# Minibinder design review: a Eubacterium conserved domain protein

The target is a conserved domain protein from Eubacterium.

Target sequence: MPEQKGVFVTKYELTDEEYAKMWEESKNNLGRIEPDEQLKELGLITEKGEYVRSKSEKIIADTLTKNNINYVYELPLRLKGYGTVKPDFTVLNKRTRQEYVWEHFGMMDDSIYVKNAIKKIEQYGKSGYVQGRNFIATFESKEAPLNTVTINRVIQDFFQ

Starting binder: MTDEELAEKIEKIYQAIMKENPNVSRKEGGDYLYGMKDAVDEGDFEKVFRLFAEFMEIVEEKRQ

Modelled complex:
């Protein structure tokens, strides 16, 4: 009966960097979707070559890249009982091998937008994505725009 | 979505967060919860959002 420490030897001891590379490649192969024309027309392109929907998303993405943190942009995620969402980022802590969903909520001046954000955060929670565990929400407004200090604090807290 | 439904969703989010974050004081968390509920009753959704974001920051500060 071959229970196989030997079979697992080639897979046991991936370095953190080897794991992160395989993780990102695997996720990109599943989520490889061509950007639509509206997205391309925005002209917001990350250092990794992704077309993104806002300047804040570009800033977050490029800061993750600068800090050698692996992520996938808008990886589809099924939320049980709600449907499929595309969180801004799915981000790996390569040391702990934990995945995080990072949503950035900008321009919260509109009551409809606030209500929709709260509804979405509740739906994440029902599927087990909770602030302080595996869910990262960042927020911005006209008076408190996103800046690299906030992004770097999140990186230090979750990914260093 | 009605204001009552919004307040209910806020409370469900709060309960899930508090369950996963035992280092967050029940008094401090509760102050945010009731502040948000009051803001919903007043129709002050900018205040709802501000308190929600502040609560999320406190959760992160106490995660360790």
């Amino acid at each position: 009966m071959p229970e196989q420490k030997g079979v697992f030897v080639t897979k046991y001891e991936l370095t953190d960097e080897e794991y992160a590379k395989m993780w990102e490649e695997s996720k990109n192969n599943l989520g490889r979707i061509e950007p639509d024309e509206q997205l391309k027309e925005l002209g917001l392109i990350t250092e990794k070559g992704e077309y993104v929907r806002s300047k804040s998303e570009k800033i977050i993405a490029d800061t993750l890249t600068k800090n050698n943190i692996n992520y996938v942009y808008e990886l589809p995620l099924r939320l049980k009982g709600y449907g499929t969402v595309k969180p801004d980022f799915t981000v790996l802590n390569k040391r702990t091998r934990q995945e995080y969903v990072w949503e950035h909520f900008g321009m919260m001046d509109d009551s409809i937008y606030v209500k929709n954000a709260i509804k979405k955060i509740e739906q994440y929670g029902k599927s087990g994505y909770v602030q302080g565990r595996n869910f990262i929400a960042t927020f911005e407004s006209k008076e408190a725009p996103l800046n690299t200090v906030t992004i770097n604090r999140v990186i230090q807290d979750f990914f260093q | 979505m009605t204001d009552e439904e919004l307040a209910e969703k806020i409370e469900k989010i709060y309960q899930a967060i508090m369950k996963e974050n035992p280092n967050v004081s029940r008094k401090e968390g509760g102050d945010y919860l009731y502040g948000m509920k009051d803001a919903v009753d007043e129709g002050d959704f900018e205040k709802v959002f501000r308190l929600f974001a502040e609560f999320m920051e406190i959760v992160e500060e106490k995660r360790q």

All structures and effects on binding described here are computed predictions, not measurements.

## The binder's C-terminal end and helix 2

The first mutant changes binder arginine 63 to glutamate. The arginine rests against the target's Gly132 and Phe158 and hydrogen-bonds to the backbone of Asp157. Versus the starting design, the initial template, this mutant is predicted to bind far more weakly. No reliable pose emerges, but a negative charge beside target Asp157 is plausibly repelled.

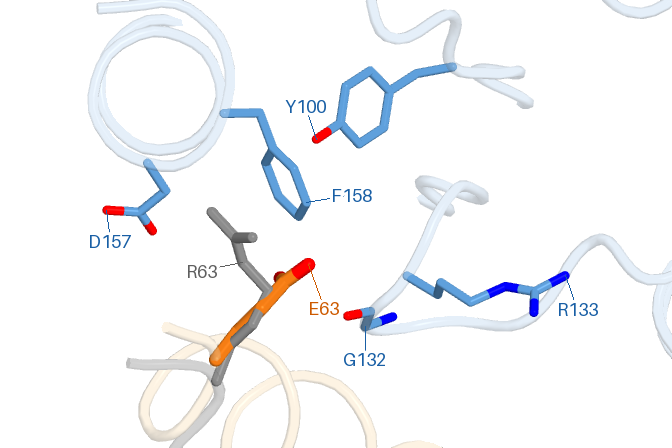
Arginine 63 (old side chain, gray) to glutamate (new, orange), laid onto the template's pose near target Gly132, Asp157 and Phe158 (blue). Each close-up shows one of several predicted models, with close polar atoms joined by dashes; the text goes by what most predictions agree on, which may be fewer bonds.

Next comes tyrosine 34 to asparagine, at a helix 2 position with no steady target contact. With this mutation, predicted binding improves, and the mutant becomes the template. Asn34 also stays clear of the target, so contacts do not explain the gain.

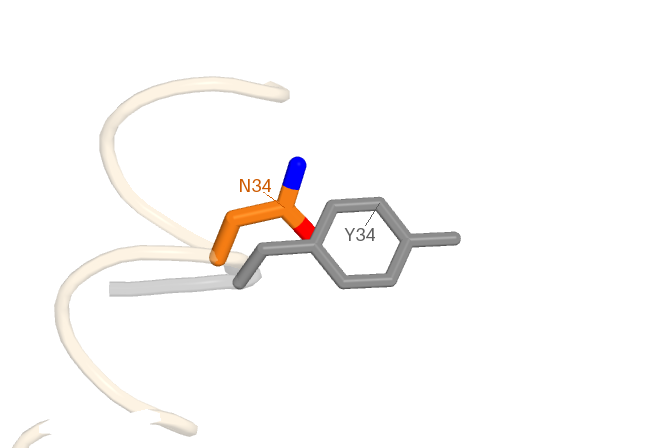
Tyrosine 34 to asparagine, with no target residue close enough to draw.

In helix 3, glutamate 60 to leucine replaces a residue that hydrogen-bonds to target Gln131 and the Gly132 backbone and lies against Phe158. The modelled interaction is greatly reinforced, and Leu60 is carried forward. It nestles against target Gln131, Ile136 and Phe158. This largely hydrophobic site probably suits leucine better than a carboxylate, which is costly to remove from water.

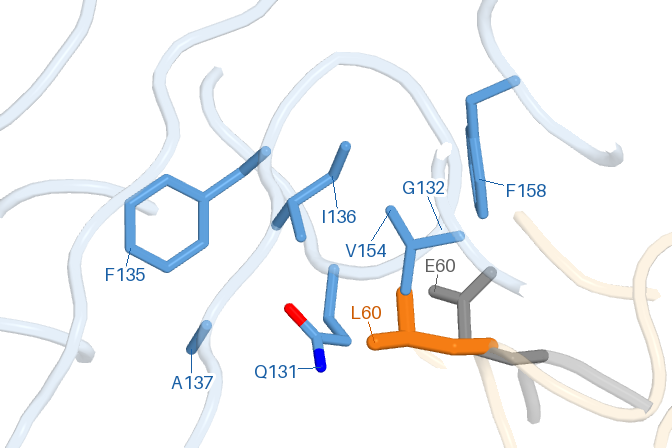
Glutamate 60 to leucine, with target Gln131, Gly132, Ile136 and Phe158.

## Along the target helix from Ser111 to Glu122

Leucine 6 to histidine is paired with glutamate 57 to glutamine. Leu6 contacts target Lys115 and Ile118, while Glu57 only grazes Phe139. Versus the template, the mutant is the weaker predicted binder and is dropped. His6 keeps only target Lys115, Gln57 brushes Thr150, and binder Ile13 also loses target Ile118. A polar ring may fit poorly there, but the two mutations cannot be separated.

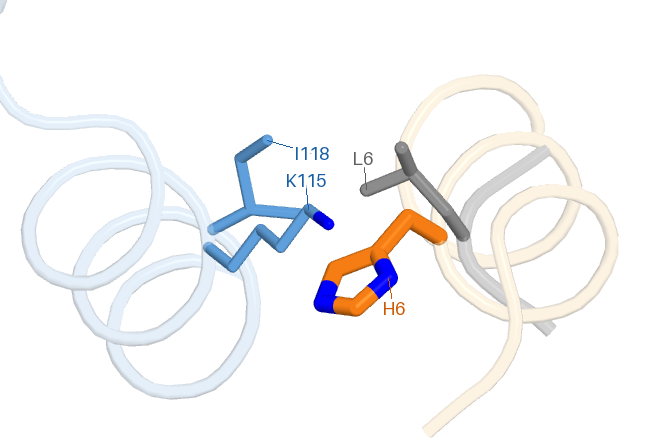
Leucine 6 to histidine, with target Lys115 and Ile118.

Another mutant combines glycine 35 to histidine with phenylalanine 49 to glutamate. Gly35 has no steady target contact; Phe49 lies across target Ser111, Val114, Lys115 and Ile118. If both are introduced, binding is expected to weaken sharply, so the template stays. The complex cannot be modelled with confidence. Glu49 might bury a charge against hydrophobic residues, or His35 might crowd the binder's own fold.

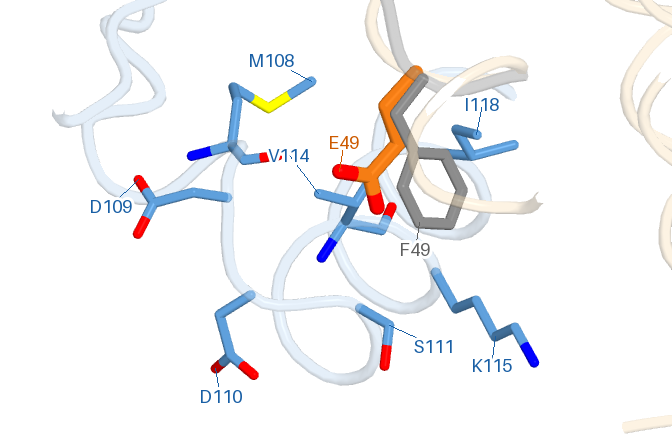
Phenylalanine 49 to glutamate, laid onto the template's pose beside target Ser111, Val114, Lys115 and Ile118.

Lysine 9 to leucine comes with arginine 63 to glutamine. Lys9 touches target Lys119 and forms a salt bridge with Glu122. Arg63 now hydrogen-bonds to target Tyr100 and the Asp157 backbone and touches Phe158. The computed interaction is essentially undisturbed, and neither mutation is kept. Leu9 retains both neighbors without the salt bridge, while Gln63 keeps target Phe158 and bonds to the Gly132 backbone. Neither positive charge appears essential.

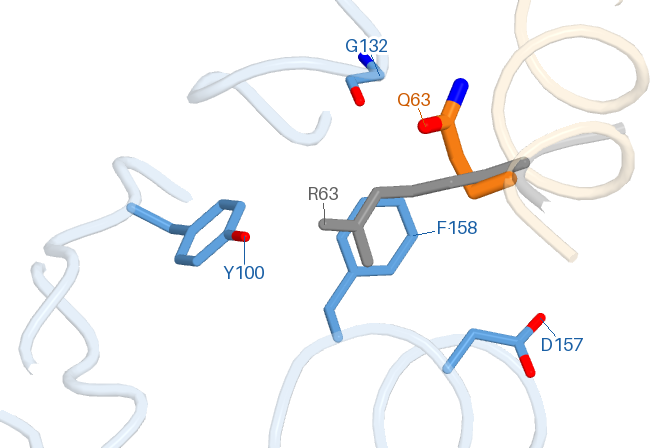
Arginine 63 to glutamine, with target Tyr100, Gly132, Asp157 and Phe158.

Phenylalanine 49 to glutamine, made alone, removes the ring lying over target Ser111, Val114, Lys115 and Ile118. The mutant is predicted to bind about as well as the template, which is retained. Gln49 contacts target Met108 and Val114 and hydrogen-bonds to the Met108 backbone. The site apparently accepts a neutral polar group and needs no aromatic ring.

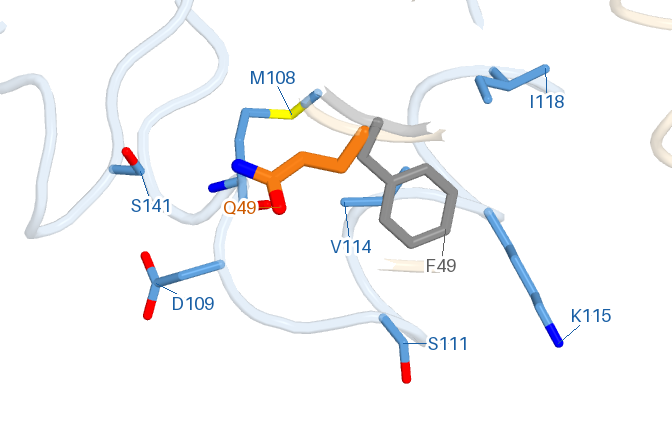
Phenylalanine 49 to glutamine, with target Met108, Ser111, Val114, Lys115 and Ile118.

Lysine 9 to arginine and lysine 12 to alanine both face target Glu122, which Lys9 pairs with and Lys12 only skims. If they are introduced, predicted binding stays about the same, and neither is adopted. Arg9 preserves the salt bridge but sits near the like charge of target Lys119, and Ala12 touches Glu122. Little changes chemically, which probably explains the tie.

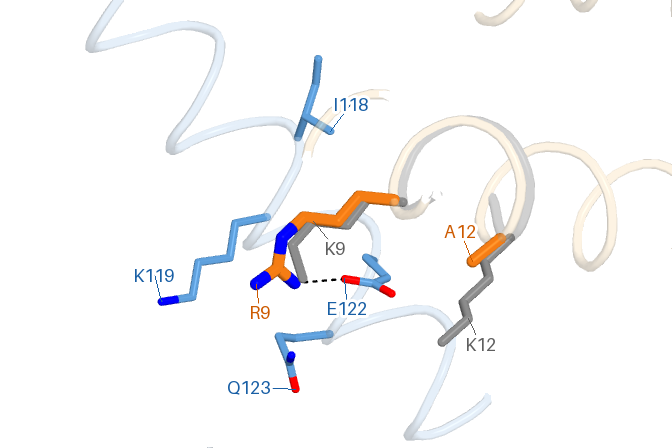
Lysine 9 to arginine and lysine 12 to alanine, with target Lys119 and Glu122.

## The Gln131 loop and the Lys115 edge

Valine 59 to glutamate alters a side chain that leans on target Gln131. Due to this mutation, the modelled interaction is undermined, so Val59 stays. Glu59 hardly reaches Gln131, and binder Arg63 shifts its backbone partner from target Asp157 to Gly132. A flexible, charged side chain probably prefers solvent, leaving Gln131 less well covered.

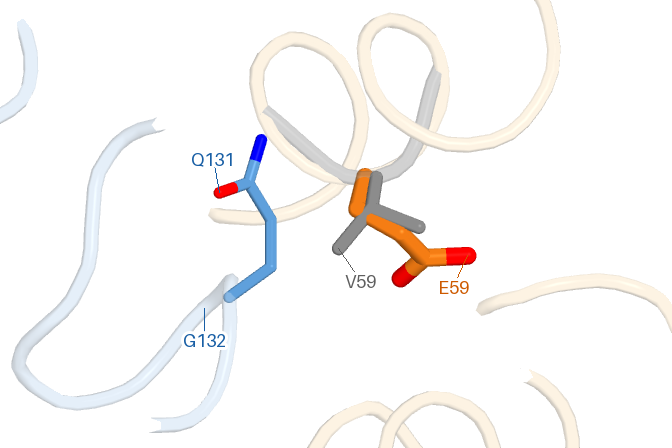
Valine 59 to glutamate, with target Gln131 and Gly132.

At the binder's N-terminus, methionine 1 to glutamine replaces a residue resting on target Lys115. Versus the template, the mutant is an equally good predicted binder and is not kept. Gln1 hydrogen-bonds to the Lys115 backbone, while binder Lys9 loses its salt bridge. The terminus is probably flexible enough to accommodate either side chain.

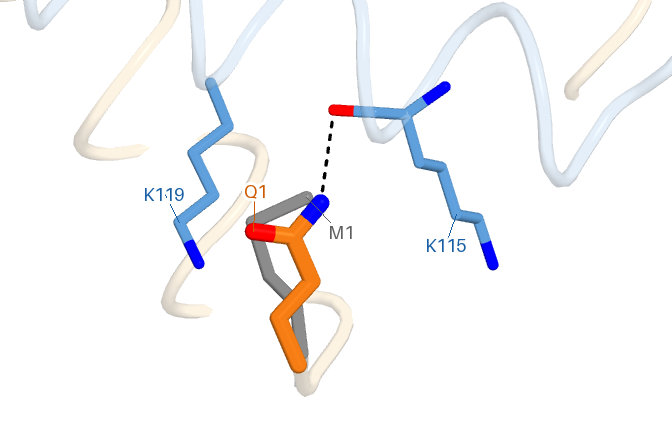
Methionine 1 to glutamine, with target Lys115 and Lys119.

Lysine 9 to arginine returns, now with methionine 56 to isoleucine. Lys9 contacts target Lys119 and Glu122. Met56 touches target Ile121, Gln131 and Phe139, and its backbone hydrogen-bonds to Gln131. If both mutations are made, binding is expected to weaken greatly, and the template stands. Arg9 keeps its salt bridge, but Ile56 loses Ile121 and the hydrogen bond, and binder Val59 comes off target Gln131. Since Arg9 was tolerated alongside Ala12, suspicion falls on the shorter, branched isoleucine, though it is not tested alone.

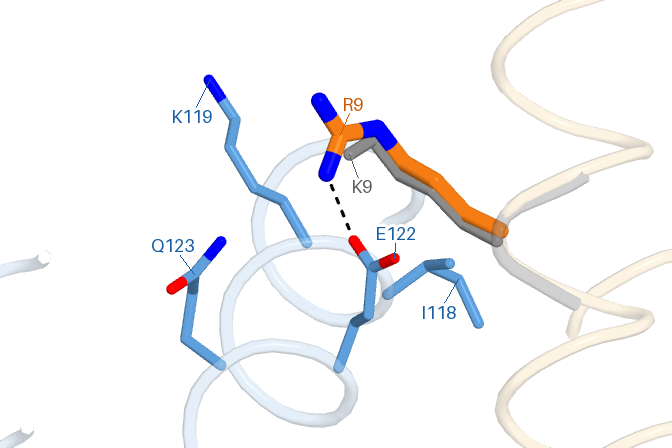
Lysine 9 to arginine, with target Lys119 and Glu122.

Methionine 56 to glutamine probes the same contacts with target Ile121, Gln131 and Phe139 by itself. The computed interaction is undermined, and Met56 is retained. Gln56 also loses Ile121 and the backbone hydrogen bond, and binder Leu60 slips off target Ile136. Glutamine has roughly the length and isoleucine the hydrophobicity, so this pocket seems to need both, as methionine provides.

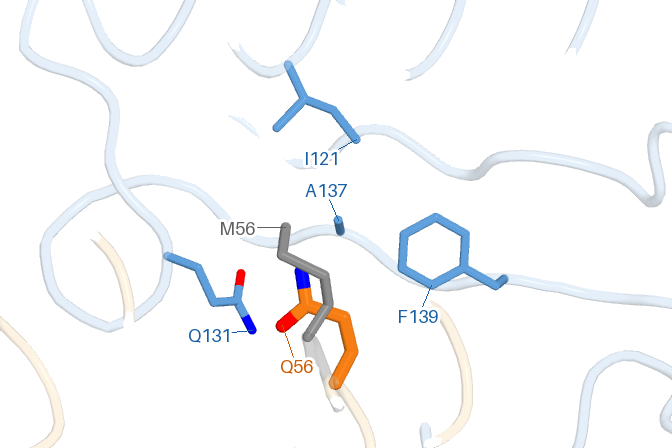
Methionine 56 to glutamine, with target Ile121, Gln131 and Phe139.

## The flanks of the hydrophobic patch

Phenylalanine 49 to alanine and arginine 63 to alanine are made together. Phe49 covers target Ser111, Val114, Lys115 and Ile118, while Arg63 engages Tyr100, Asp157 and Phe158. Versus the template, the mutant is the stronger predicted binder and takes its place. Ala49 contacts target Met108 and Val114, Ala63 contacts Gly132 and Phe158, and binder Phe45 regains target Ser111. Less bulk at both ends of helix 3 may let it seat more comfortably, but neither alanine can be credited alone.

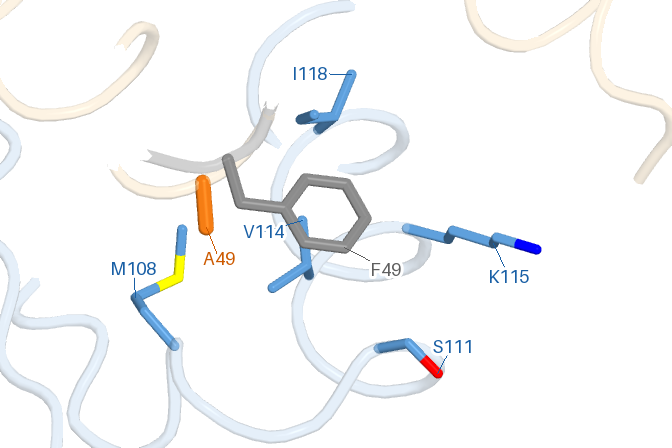
Phenylalanine 49 to alanine, with target Met108, Ser111, Val114, Lys115 and Ile118.

Leucine 6 to isoleucine accompanies glutamate 61 to aspartate. Leu6 touches target Lys115 and Ile118, and Glu61 forms a salt bridge with Arg153. With both introduced, predicted binding stays about the same, and the template is unchanged. Asp61 keeps the bridge, whereas Ile6 touches only Lys115. Losing the Ile118 contact here seems tolerable, so that loss alone is unlikely to explain the earlier His6 and Gln57 result.

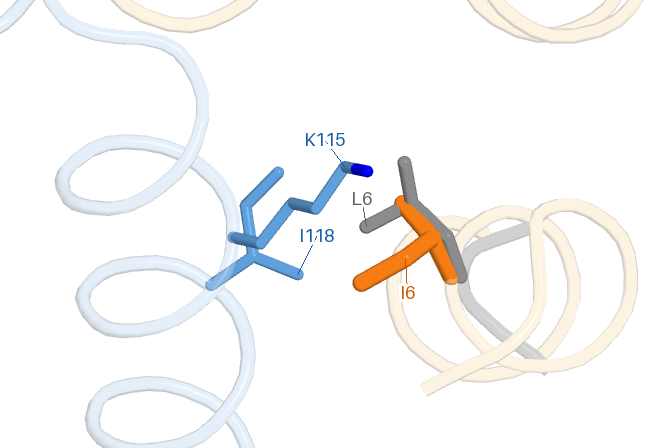
Leucine 6 to isoleucine, with target Lys115 and Ile118.

Leucine 60 to glutamate restores the original residue where leucine contacts target Gln131, Ile136 and Phe158. Due to this reversal, the modelled interaction is undermined, and Leu60 stays. Glu60 finds a salt bridge with target Arg153 but sits near the negative Asp157 and loses Gln131 and Ile136. Binder Met56 also loses target Ile121 and its backbone hydrogen bond. The new ion pair apparently cannot replace the hydrophobic packing.

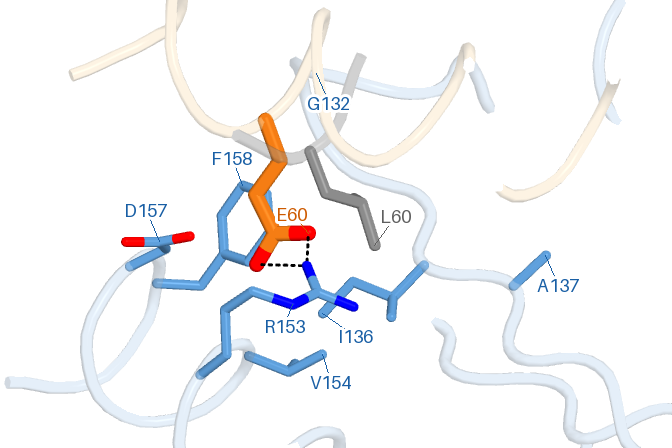
Leucine 60 to glutamate, with target Ile136, Arg153, Asp157 and Phe158.

Isoleucine 13 to asparagine changes a helix 1 residue set against target Ile118, Ile121 and Glu122. The mutant is predicted to match the template and is not adopted. Asn13 still touches Ile121 and Glu122 and hydrogen-bonds to the backbones of Ile118 and Glu122. Those bonds may offset the lost hydrophobic contact.

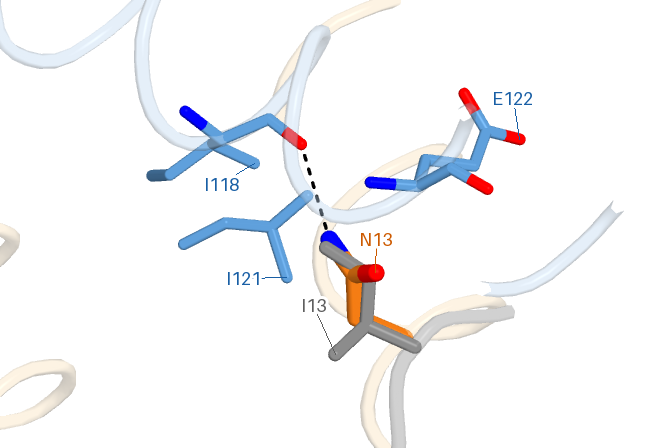
Isoleucine 13 to asparagine, with target Ile118, Ile121 and Glu122.

Glutamate 57 to aspartate shortens a side chain that now touches and hydrogen-bonds to target Thr150. If it is introduced, binding is expected to stay about the same, so Glu57 remains. Asp57 has no steady target contact, suggesting that this peripheral hydrogen bond contributes little.

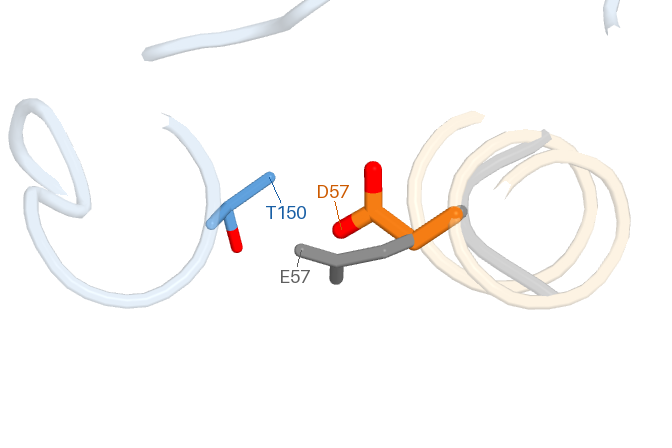
Glutamate 57 to aspartate, with target Thr150.

Phenylalanine 45 to lysine replaces a ring lying on target Ser111 and Lys115. The computed interaction is largely undisturbed, and the mutation is not kept. Lys45 still touches Ser111 but approaches the like charge of Lys115. Solvent at this edge probably screens the repulsion.

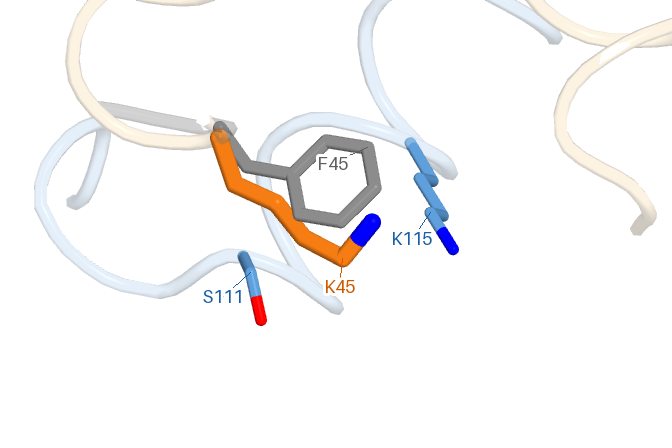
Phenylalanine 45 to lysine, with target Ser111 and Lys115.

## The design and its interface

The best design carries tyrosine 34 to asparagine, phenylalanine 49 to alanine, glutamate 60 to leucine and arginine 63 to alanine. It is predicted to bind far better than the starting design, with a confidently modelled interface.

Final binder: MTDEELAEKIEKIYQAIMKENPNVSRKEGGDYLNGMKDAVDEGDFEKVARLFAEFMEIVLEKAQ

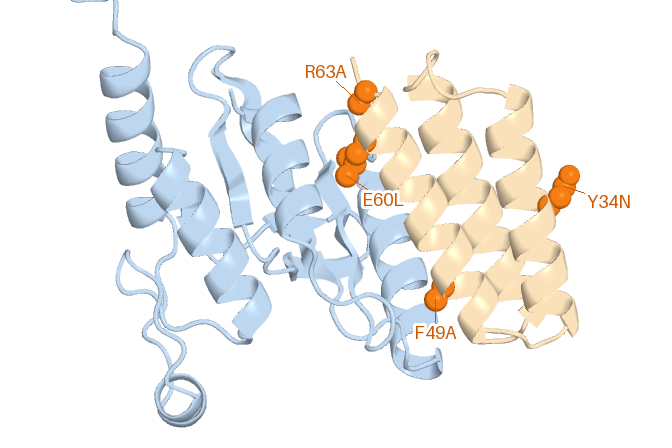
The final complex, with the target pale blue, the binder pale orange and side chains that differ from the start as orange spheres.

The predictions favor a hydrophobic face on helix 3. Binder position 60 wants a nonpolar side chain such as leucine against target Ile136 and Phe158. Position 56 wants methionine's unbranched, nonpolar reach to target Ile121 and Phe139, and position 59 does better with valine than glutamate against Gln131. Binder Ile10 and Phe52 cover target Ile118 but remain untested.

At the flanks, the predictions favor alanines at binder positions 49 and 63, as a pair, and asparagine at 34 for reasons the contacts do not reveal. Positions 1, 9, 12, 13, 45, 57 and 61 accept the substitutions in the mutants that tie, so their exact side chains look secondary.

The changes to avoid are glutamate at binder positions 59, 60 or 63, near the target's Gln131 loop, Asp157 and Phe158, and glutamine at 56. Isoleucine at 56, glutamate at 49, histidine at 6 or 35 and glutamine at 57 deserve caution, although each appears only in a double mutant with weaker predicted binding.